# Side-chain swaps in a minibinder for nickel-responsive regulator 1

The binder covers a β-strand on nickel-responsive regulator 1, a surface that offers backbone hydrogen bonds and a mix of polar, hydrophobic and charged side chains.

Target sequence: MPIVSISITSELLKEMNNLEKSEGFSGRSDLIRAGVRELINLKQERTSLTGELQSILIITHEEGKEQSVTKIKHGFDNIIQSHMHFKLGDKKCLELFVLHGQASNISDLVKQFQISDSMDKIKLITA

Starting minibinder, 91 residues: GKRREYLSYKELKEPLNYRGRRVFLVADAYKYPDSNWYDFEVYLIDENGKEVDDFSWHARVRLDDPEEVREKKAELMRLAIKMKELVEKLL

Co-folded model of the target and the binder:
């Protein structure tokens, strides 16, 4: 079993310790393993989609990042049936997309938002 | 791509109070050539006619009868008001 050493900020370490206690993990290794497994599952869910789908994509971002959303959106006009924009307050915005198209195109759109450093939350809901 | 054709004059609602601002809800409709597909754009403007970025909604809709455009615009405007109310309650 390989041993891996990692460097993390003191703020993240504090959050890890709090999460370990509140969620009942039996140790730091258990917490890290569960976190990595969840990230693997999220990727598998995104890349396992097949065929033609309908879905809802919800993203949030800070005010001032609207051009990043517009730039990404324009590459996927063919799968976007509807797009709603709301200014939420507290200098945040919500974008809601109703999508219909090939799973590979939906996955690519989600990936573009995921790799963008302008988005706070990204959630895909499939039917 | 294909250019959309503007189908109708902007429809304005009575003034709304949206998060402490006096605004007007507007709906525009556009048709894709040689198809039954339409773009509807619902958004807010201020008293000077300038678009307000607090809300916008773009919907691509298939209509079998072009006479349905006016009714669809009215429907989307009613839904936009309800969505505004729901968002305000969640925030």
């Amino acid at each position: 079993m390989p041993i891996v050493s990692i460097s993390i900020t003191s703020e993240l370490l504090k959050e890890m310790n709090n999460l370990e206690k509140s969620e009942g993990f039996s140790g730091r290794s258990d917490l890290i393993r569960a976190g990595v497994r969840e990230l693997i599952n999220l990727k598998q869910e995104r890349t396992s989609l097949t065929g033609e789908l309908q879905s809802i994509l919800i993203i949030t971002h800070e005010e001032g990042k609207e051009q990043s959303v517009t730039k990404i959106k324009h590459g996927f006009d063919n799968i976007i049936q509807s797009h709603m924009h709301f200014k939420l307050g507290d200098k945040k915005c919500l974008e809601l997309f109703v999508l219909h198209g090939q799973a590979s195109n939906i996955s690519d759109l989600v990936k573009q938002f995921q790799i963008s450093d302008s988005m706070d939350k990204i959630k895909l809901i499939t039917a | 791509g294909k250019r959309r054709e503007y189908l109708s004059y902007k429809e304005l609602k009575e003034p709304l109070n949206y998060r402490g601002r006096r605004v007007f809800l507007v709906a525009d409709a556009y048709k894709y050539p040689d198809s039954n597909w339409y773009d509807f754009e619902v958004y807010l403007i201020d008293e000077n006619g300038k678009e307000v970025d607090d809300f916008s909604w773009h919907a691509r809709v298939r209509l079998d009868d072009p006479e349905e455009v006016r009714e669809k615009k009215a429907e989307l405007m009613r839904l936009a008001i309800k969505m505004k109310e729901l968002v305000e309650k969640l925030l």

Binder residues 54 to 60, mostly in its fifth strand, pair with target Q81 to K87, while the binder's helix and loops add side-chain contacts. Each mutant is made from and compared with the incumbent, the best design so far. All structures and binding effects here are computed and would need confirming by experiment.

1. What does R19V/D54I do to the strength of the complex? It is predicted to weaken it. In the binder's loops, V19 loses arginine's hydrogen bond to the target K87 backbone. I54 keeps its backbone bond to K87 but gives up packing and a salt bridge, and binder D53 loses its bridge too. Removing polar partners from this lysine is a plausible cost.

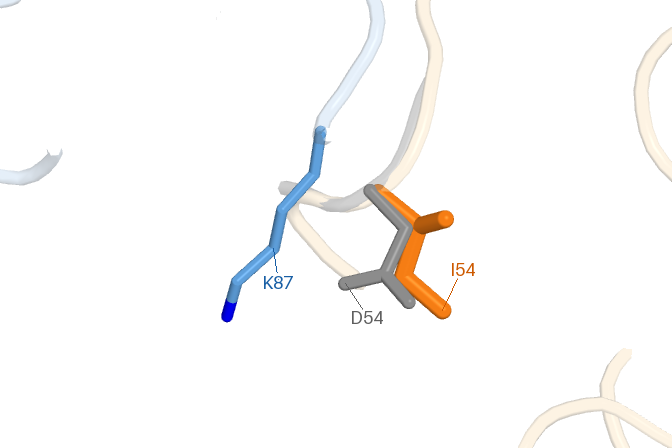
D54I beside target K87, with the old side chain gray, the new one orange and the target blue. The close-ups each come from a single predicted structure, whose polar contacts are dashed; the description keeps to bonds found in a majority of the models.

2. Is there any binding penalty from R19K/S56F? None is predicted, and no bonus either. On the binder strand, F56 keeps the backbone pairing with target H85 and adds packing against H83 and H85, while K19 loses the bond to target K87. Gain and loss may cancel, and the incumbent stays.

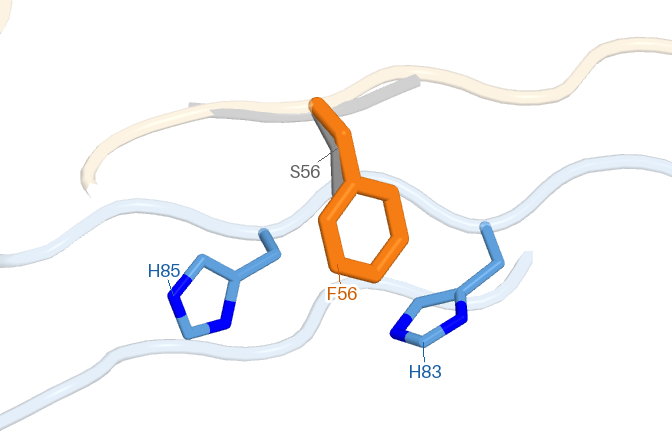
S56F beside target H83 and H85.

3. Would P33E/A59H strengthen the binder's grip? Yes, modelled binding strengthens. Strand residue A59 only grazes target Q81 and S82, whereas histidine hydrogen-bonds to S82, although binder H58 loses its backbone bond to that serine. Loop position 33 has no lasting contact before or after, so H59 is the likelier contributor. Both swaps carry forward.

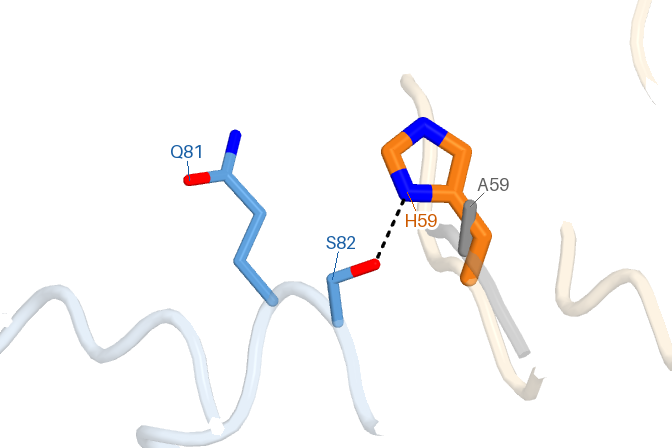
A59H beside target Q81 and S82.

4. Does D54Q/R60Y impair binding? Yes, predicted binding is impaired. Neutral Q54 retains the backbone bond to target K87 but loses the salt bridge and packing, and binder W57 loses its bond to target S82. On the strand, Y60 adds packing against target I80 and Q81, apparently too little to compensate.

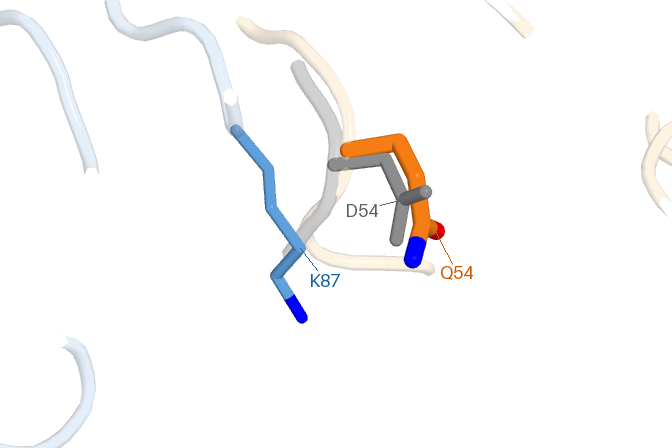
D54Q beside target K87.

5. Which way does affinity move with D54A/F55Y? Downward, by prediction. A54 keeps only its backbone bond to target K87, while Y55 rests against target F86 as phenylalanine does. The lost salt bridge and packing offer one explanation, but placing a hydroxyl near a hydrophobic contact could also cost something.

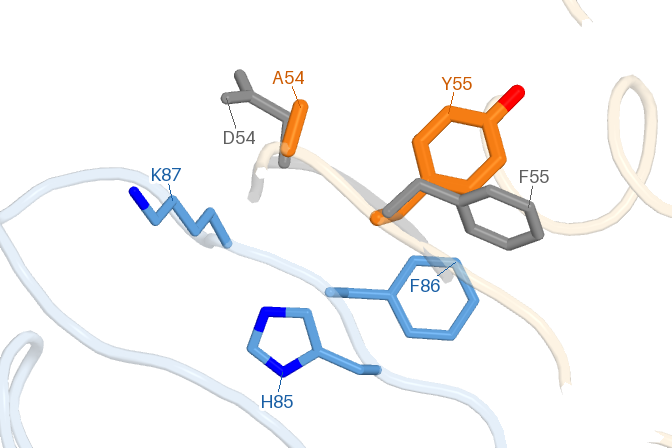
D54A/F55Y beside target H85, F86 and K87.

6. Does D53A/F55R raise binding? It doesn't; it sharply lowers predicted binding. In the incumbent, loop residue D53 bonds to target H85 and forms a salt bridge with K87, and F55 lies against target F86. The mutant cannot be placed reliably, so its contacts are unknown. Removing an acid and adding a positive charge near K87, at the expense of an aromatic contact, is plausibly a poor match.

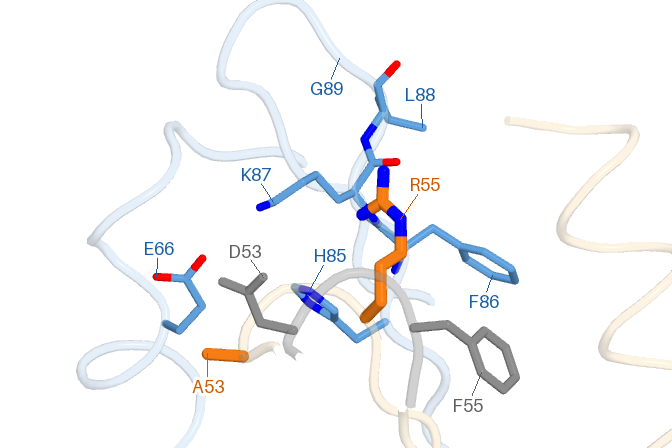
D53A/F55R overlaid on the incumbent's pose, with target residues including H85, F86, K87 and L88.

7. What does R62E/L91Q do to the stability of the complex? Nothing notable is predicted. Strand position 62 makes no persistent target contact with either charge. At the binder's terminus, glutamine packs against target L88 as leucine does, suggesting that this contact tolerates a polar side chain. Neither swap is kept.

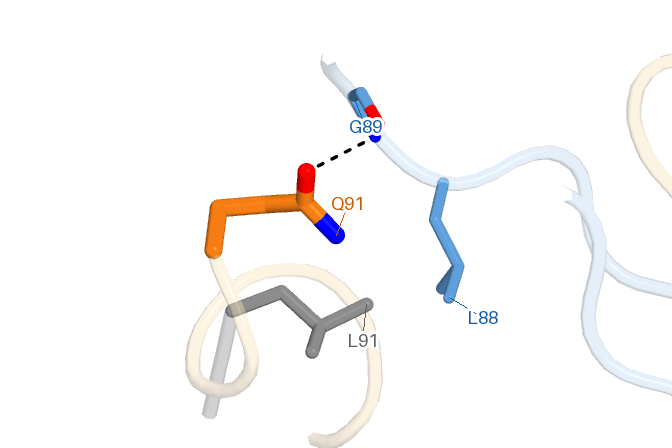
L91Q beside target L88 and G89.

8. Does W57A/K84L carry a binding penalty? No, it brings a predicted bonus. A57 gives up tryptophan's hydrogen bond to target S82 but still touches target M84. On the binder helix, the new L84 meets target F86, which lysine does not engage, and L79 now reaches target M84. A smaller strand residue and a more hydrophobic helix may let the surfaces fit more closely, though their shares cannot be separated. Both swaps join the incumbent.

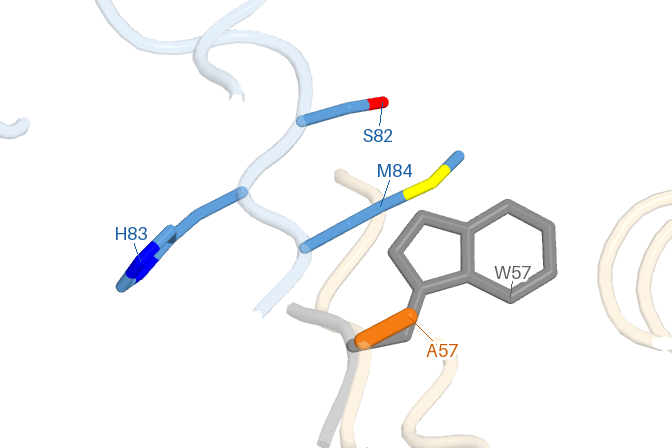
W57A beside target S82, H83 and M84.

9. Would Y18Q/M83I tighten the hold on the target? No, the modelled grip weakens. Strand position 18 loses only a glancing contact with target K87. On the helix, I83 still meets target M84 and F86, but binder L79 and L84 lose their packing. A β-branched side chain may fit this cluster less well than flexible methionine.

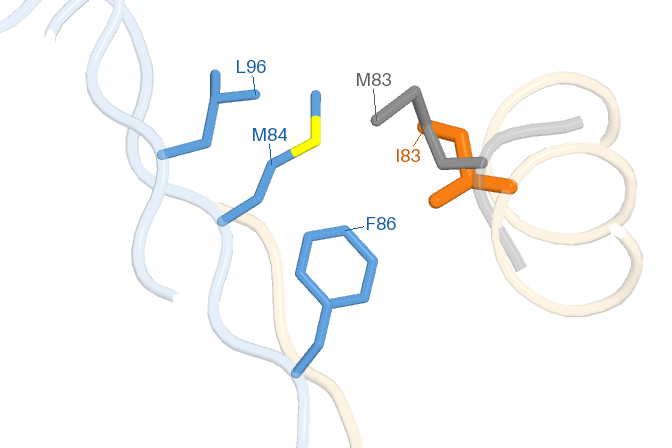
M83I beside target M84, F86 and L96.

10. Does D54A/H59N harm binding? Yes, predicted binding suffers greatly. N59 still hydrogen-bonds to target S82 but lacks the packing of the histidine ring. Position 54 keeps its backbone bond to target K87, its only steady contact in this incumbent. The missing ring may matter, but these modest changes do not explain so large a drop.

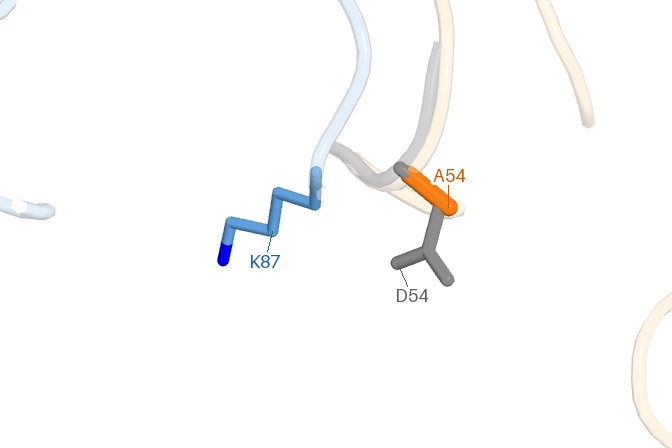
D54A beside target K87.

11. In which direction does L79V/M83V move affinity? Computed affinity goes down. Both helix side chains become shorter: V79 no longer reaches target M84, and V83 keeps target F86 but loses M84. Binder L84 also comes away from F86. Hydrophobic character seems insufficient here without the length to span the gap.

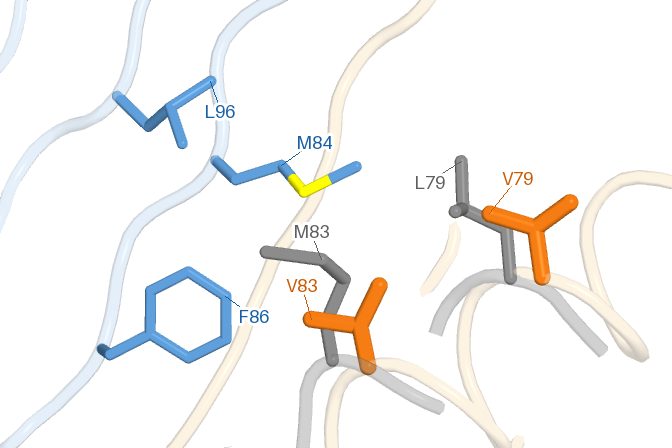
L79V/M83V beside target M84, F86 and L96.

12. Does R19T/A57V increase binding? It doesn't; expected binding falls. T19 loses the bond to the target K87 backbone. V57 still touches target M84, but binder L79 and L84 lose their packing, perhaps because valine crowds the helix. A salt bridge from binder D54 to K87 and packing of binder H59 against target Q81 appear without rescuing the mutant.

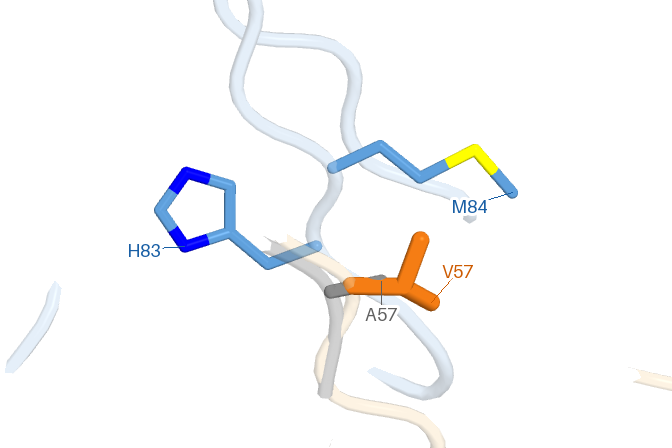
A57V beside target H83 and M84.

13. How does F55D/H59F affect the strength of the complex? It weakens it severely in the prediction. The swaps remove the binder's aromatic strand partner for target F86 and the side chain that hydrogen-bonds to target S82. No dependable bound arrangement emerges, so new contacts cannot be read. As in mutant 6, a charge replaces F55, which points to that ring as important without isolating it.

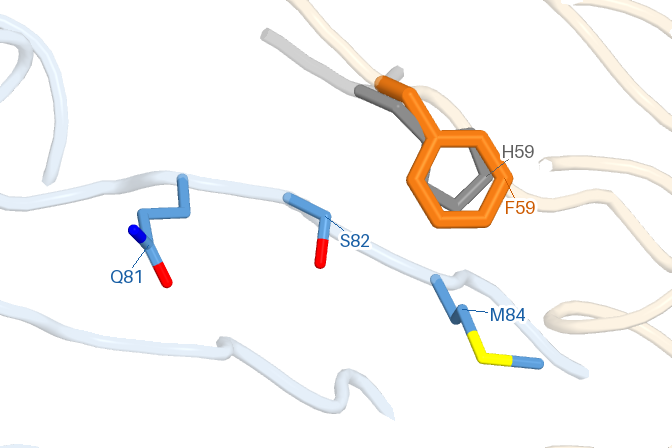
H59F beside target Q81, S82 and M84.

14. Is there a cost to binding from R19K/L84R? Yes, a large predicted one. K19 merely brushes target K87 and G89, without arginine's hydrogen bond, and R84 loses leucine's packing against target F86. Since R19K also occurs in the roughly neutral mutant 2, suspicion falls on the charge at binder position 84, although S56F may mask a cost in that earlier pair.

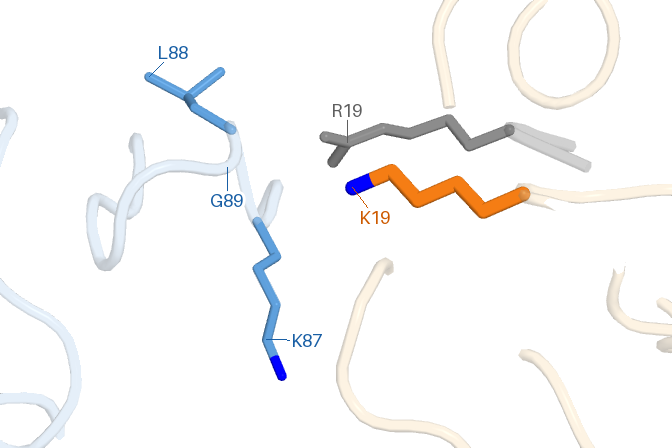
R19K beside target K87, L88 and G89.

15. Would D53W/H59S give a firmer grip? No, the computed grip is weaker. W53 trades the salt bridge to target K87 for a faint contact with H85. S59 preserves a hydrogen bond to target S82 but loses the packing, as asparagine does. Either loss could account for the result.

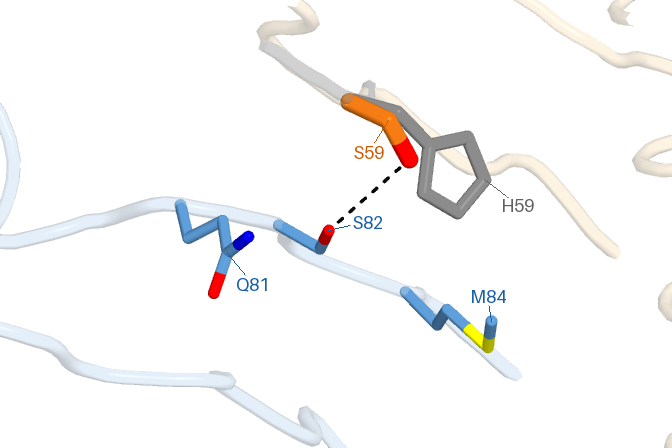
H59S beside target Q81, S82 and M84.

16. Is binding impaired by D53A/M83D? Yes, according to the prediction. A53 makes a backbone bond to target H85 but cannot form the K87 salt bridge. D83 touches target F86 but loses M84, and binder L79 and L84 disengage, consistent with a charge disturbing a hydrophobic cluster. This D53A mutant still docks, which further implicates F55R in mutant 6.

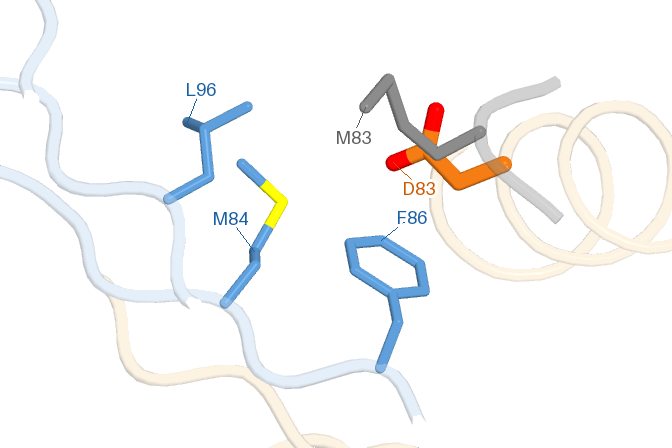
M83D beside target M84, F86 and L96.

17. Where does affinity go with E68A/L91Q? Predicted affinity moves upward. Terminal Q91 keeps the packing against target L88 and adds a hydrogen bond to its backbone, while helix position 68 has no stable target contact either way. The new bond may help, but L91Q forms no such bond in the neutral mutant 7, so its value may depend on the other swaps present. Both swaps are kept.

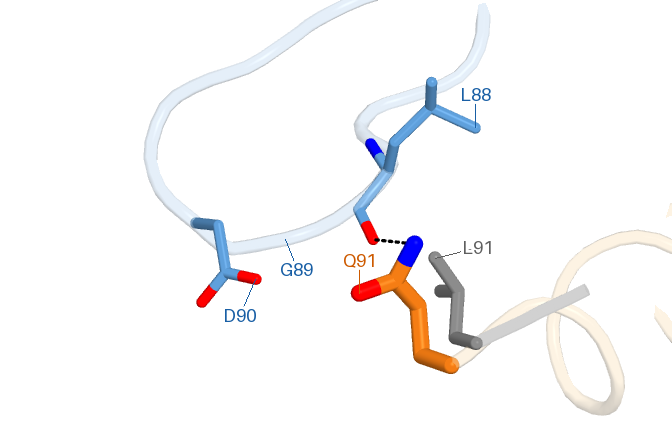
L91Q beside target L88, G89 and D90.

18. Does R60K/L90M raise binding? It doesn't; modelled binding is flat. K60 maintains the strand pairing with target Q81 and adds a hydrogen bond to the target D77 backbone, while M90, at the end of the helix, just skims target L88. These peripheral contacts may be too exposed to add much, and the incumbent stands.

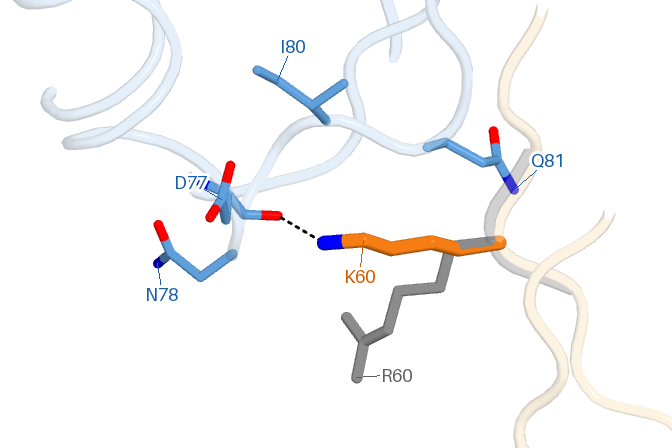
R60K beside target D77, N78, I80 and Q81.

19. What happens to the strength of the complex with D53Q/H59L? It is predicted to fall steeply. Q53 exchanges the salt bridge to target K87 for a backbone bond to H85, although binder D54 picks up a bridge to K87. L59 loses the hydrogen bond and only grazes target Q81 and S82, and binder L79 leaves target M84. Leucine seems ill suited to this polar spot, though both swaps may contribute.

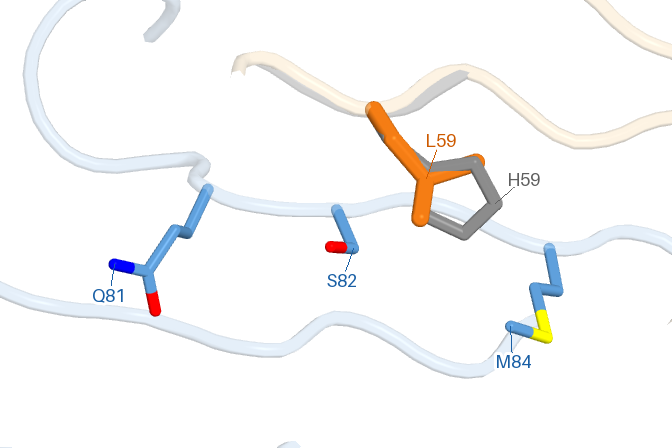
H59L beside target Q81, S82 and M84.

The best design overall is mutant 17, which carries P33E/W57A/H59 in place of the original P33, W57 and A59, together with E68A/K84L/L91Q. It is predicted to bind far better than the starting design, and its interface is modelled with confidence.

Final sequence: GKRREYLSYKELKEPLNYRGRRVFLVADAYKYEDSNWYDFEVYLIDENGKEVDDFSAHHRVRLDDPEAVREKKAELMRLAIKMLELVEKLQ

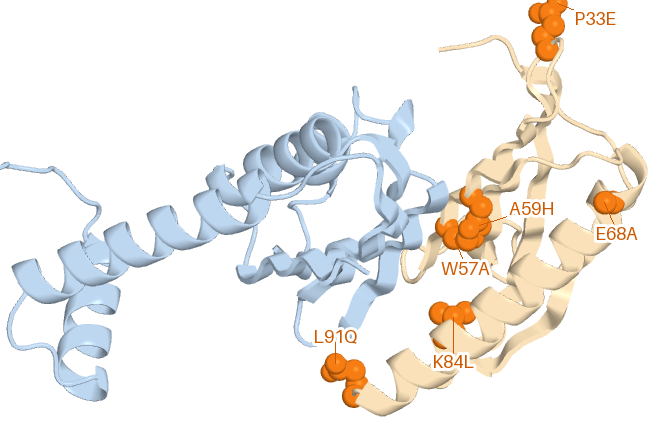
The final complex, with the target pale blue, the binder pale orange and side chains that differ from the start as orange spheres.

The predictions favor a binder that pairs its backbone along target Q81 to K87 and covers target M84 and F86 with closely fitting hydrophobic side chains. On the binder strand, that means aromatic F55 and small A57; on the helix, it means L79, M83, L84 and V87. Around this core they favor polar partners: binder H59 to both bond with and pack against target S82, acidic D53 and D54 near target K87, and R19 and Q91 reaching the backbone of target K87 and L88. Binder E33 and A68 have no evident interface role.

Because the swaps come in pairs, each preference is an inference. With that limit, the predictions argue against charges at binder positions 55, 83 and 84, β-branched residues at 57, 79 and 83, removal of the loop acids, and replacement of R19 or H59.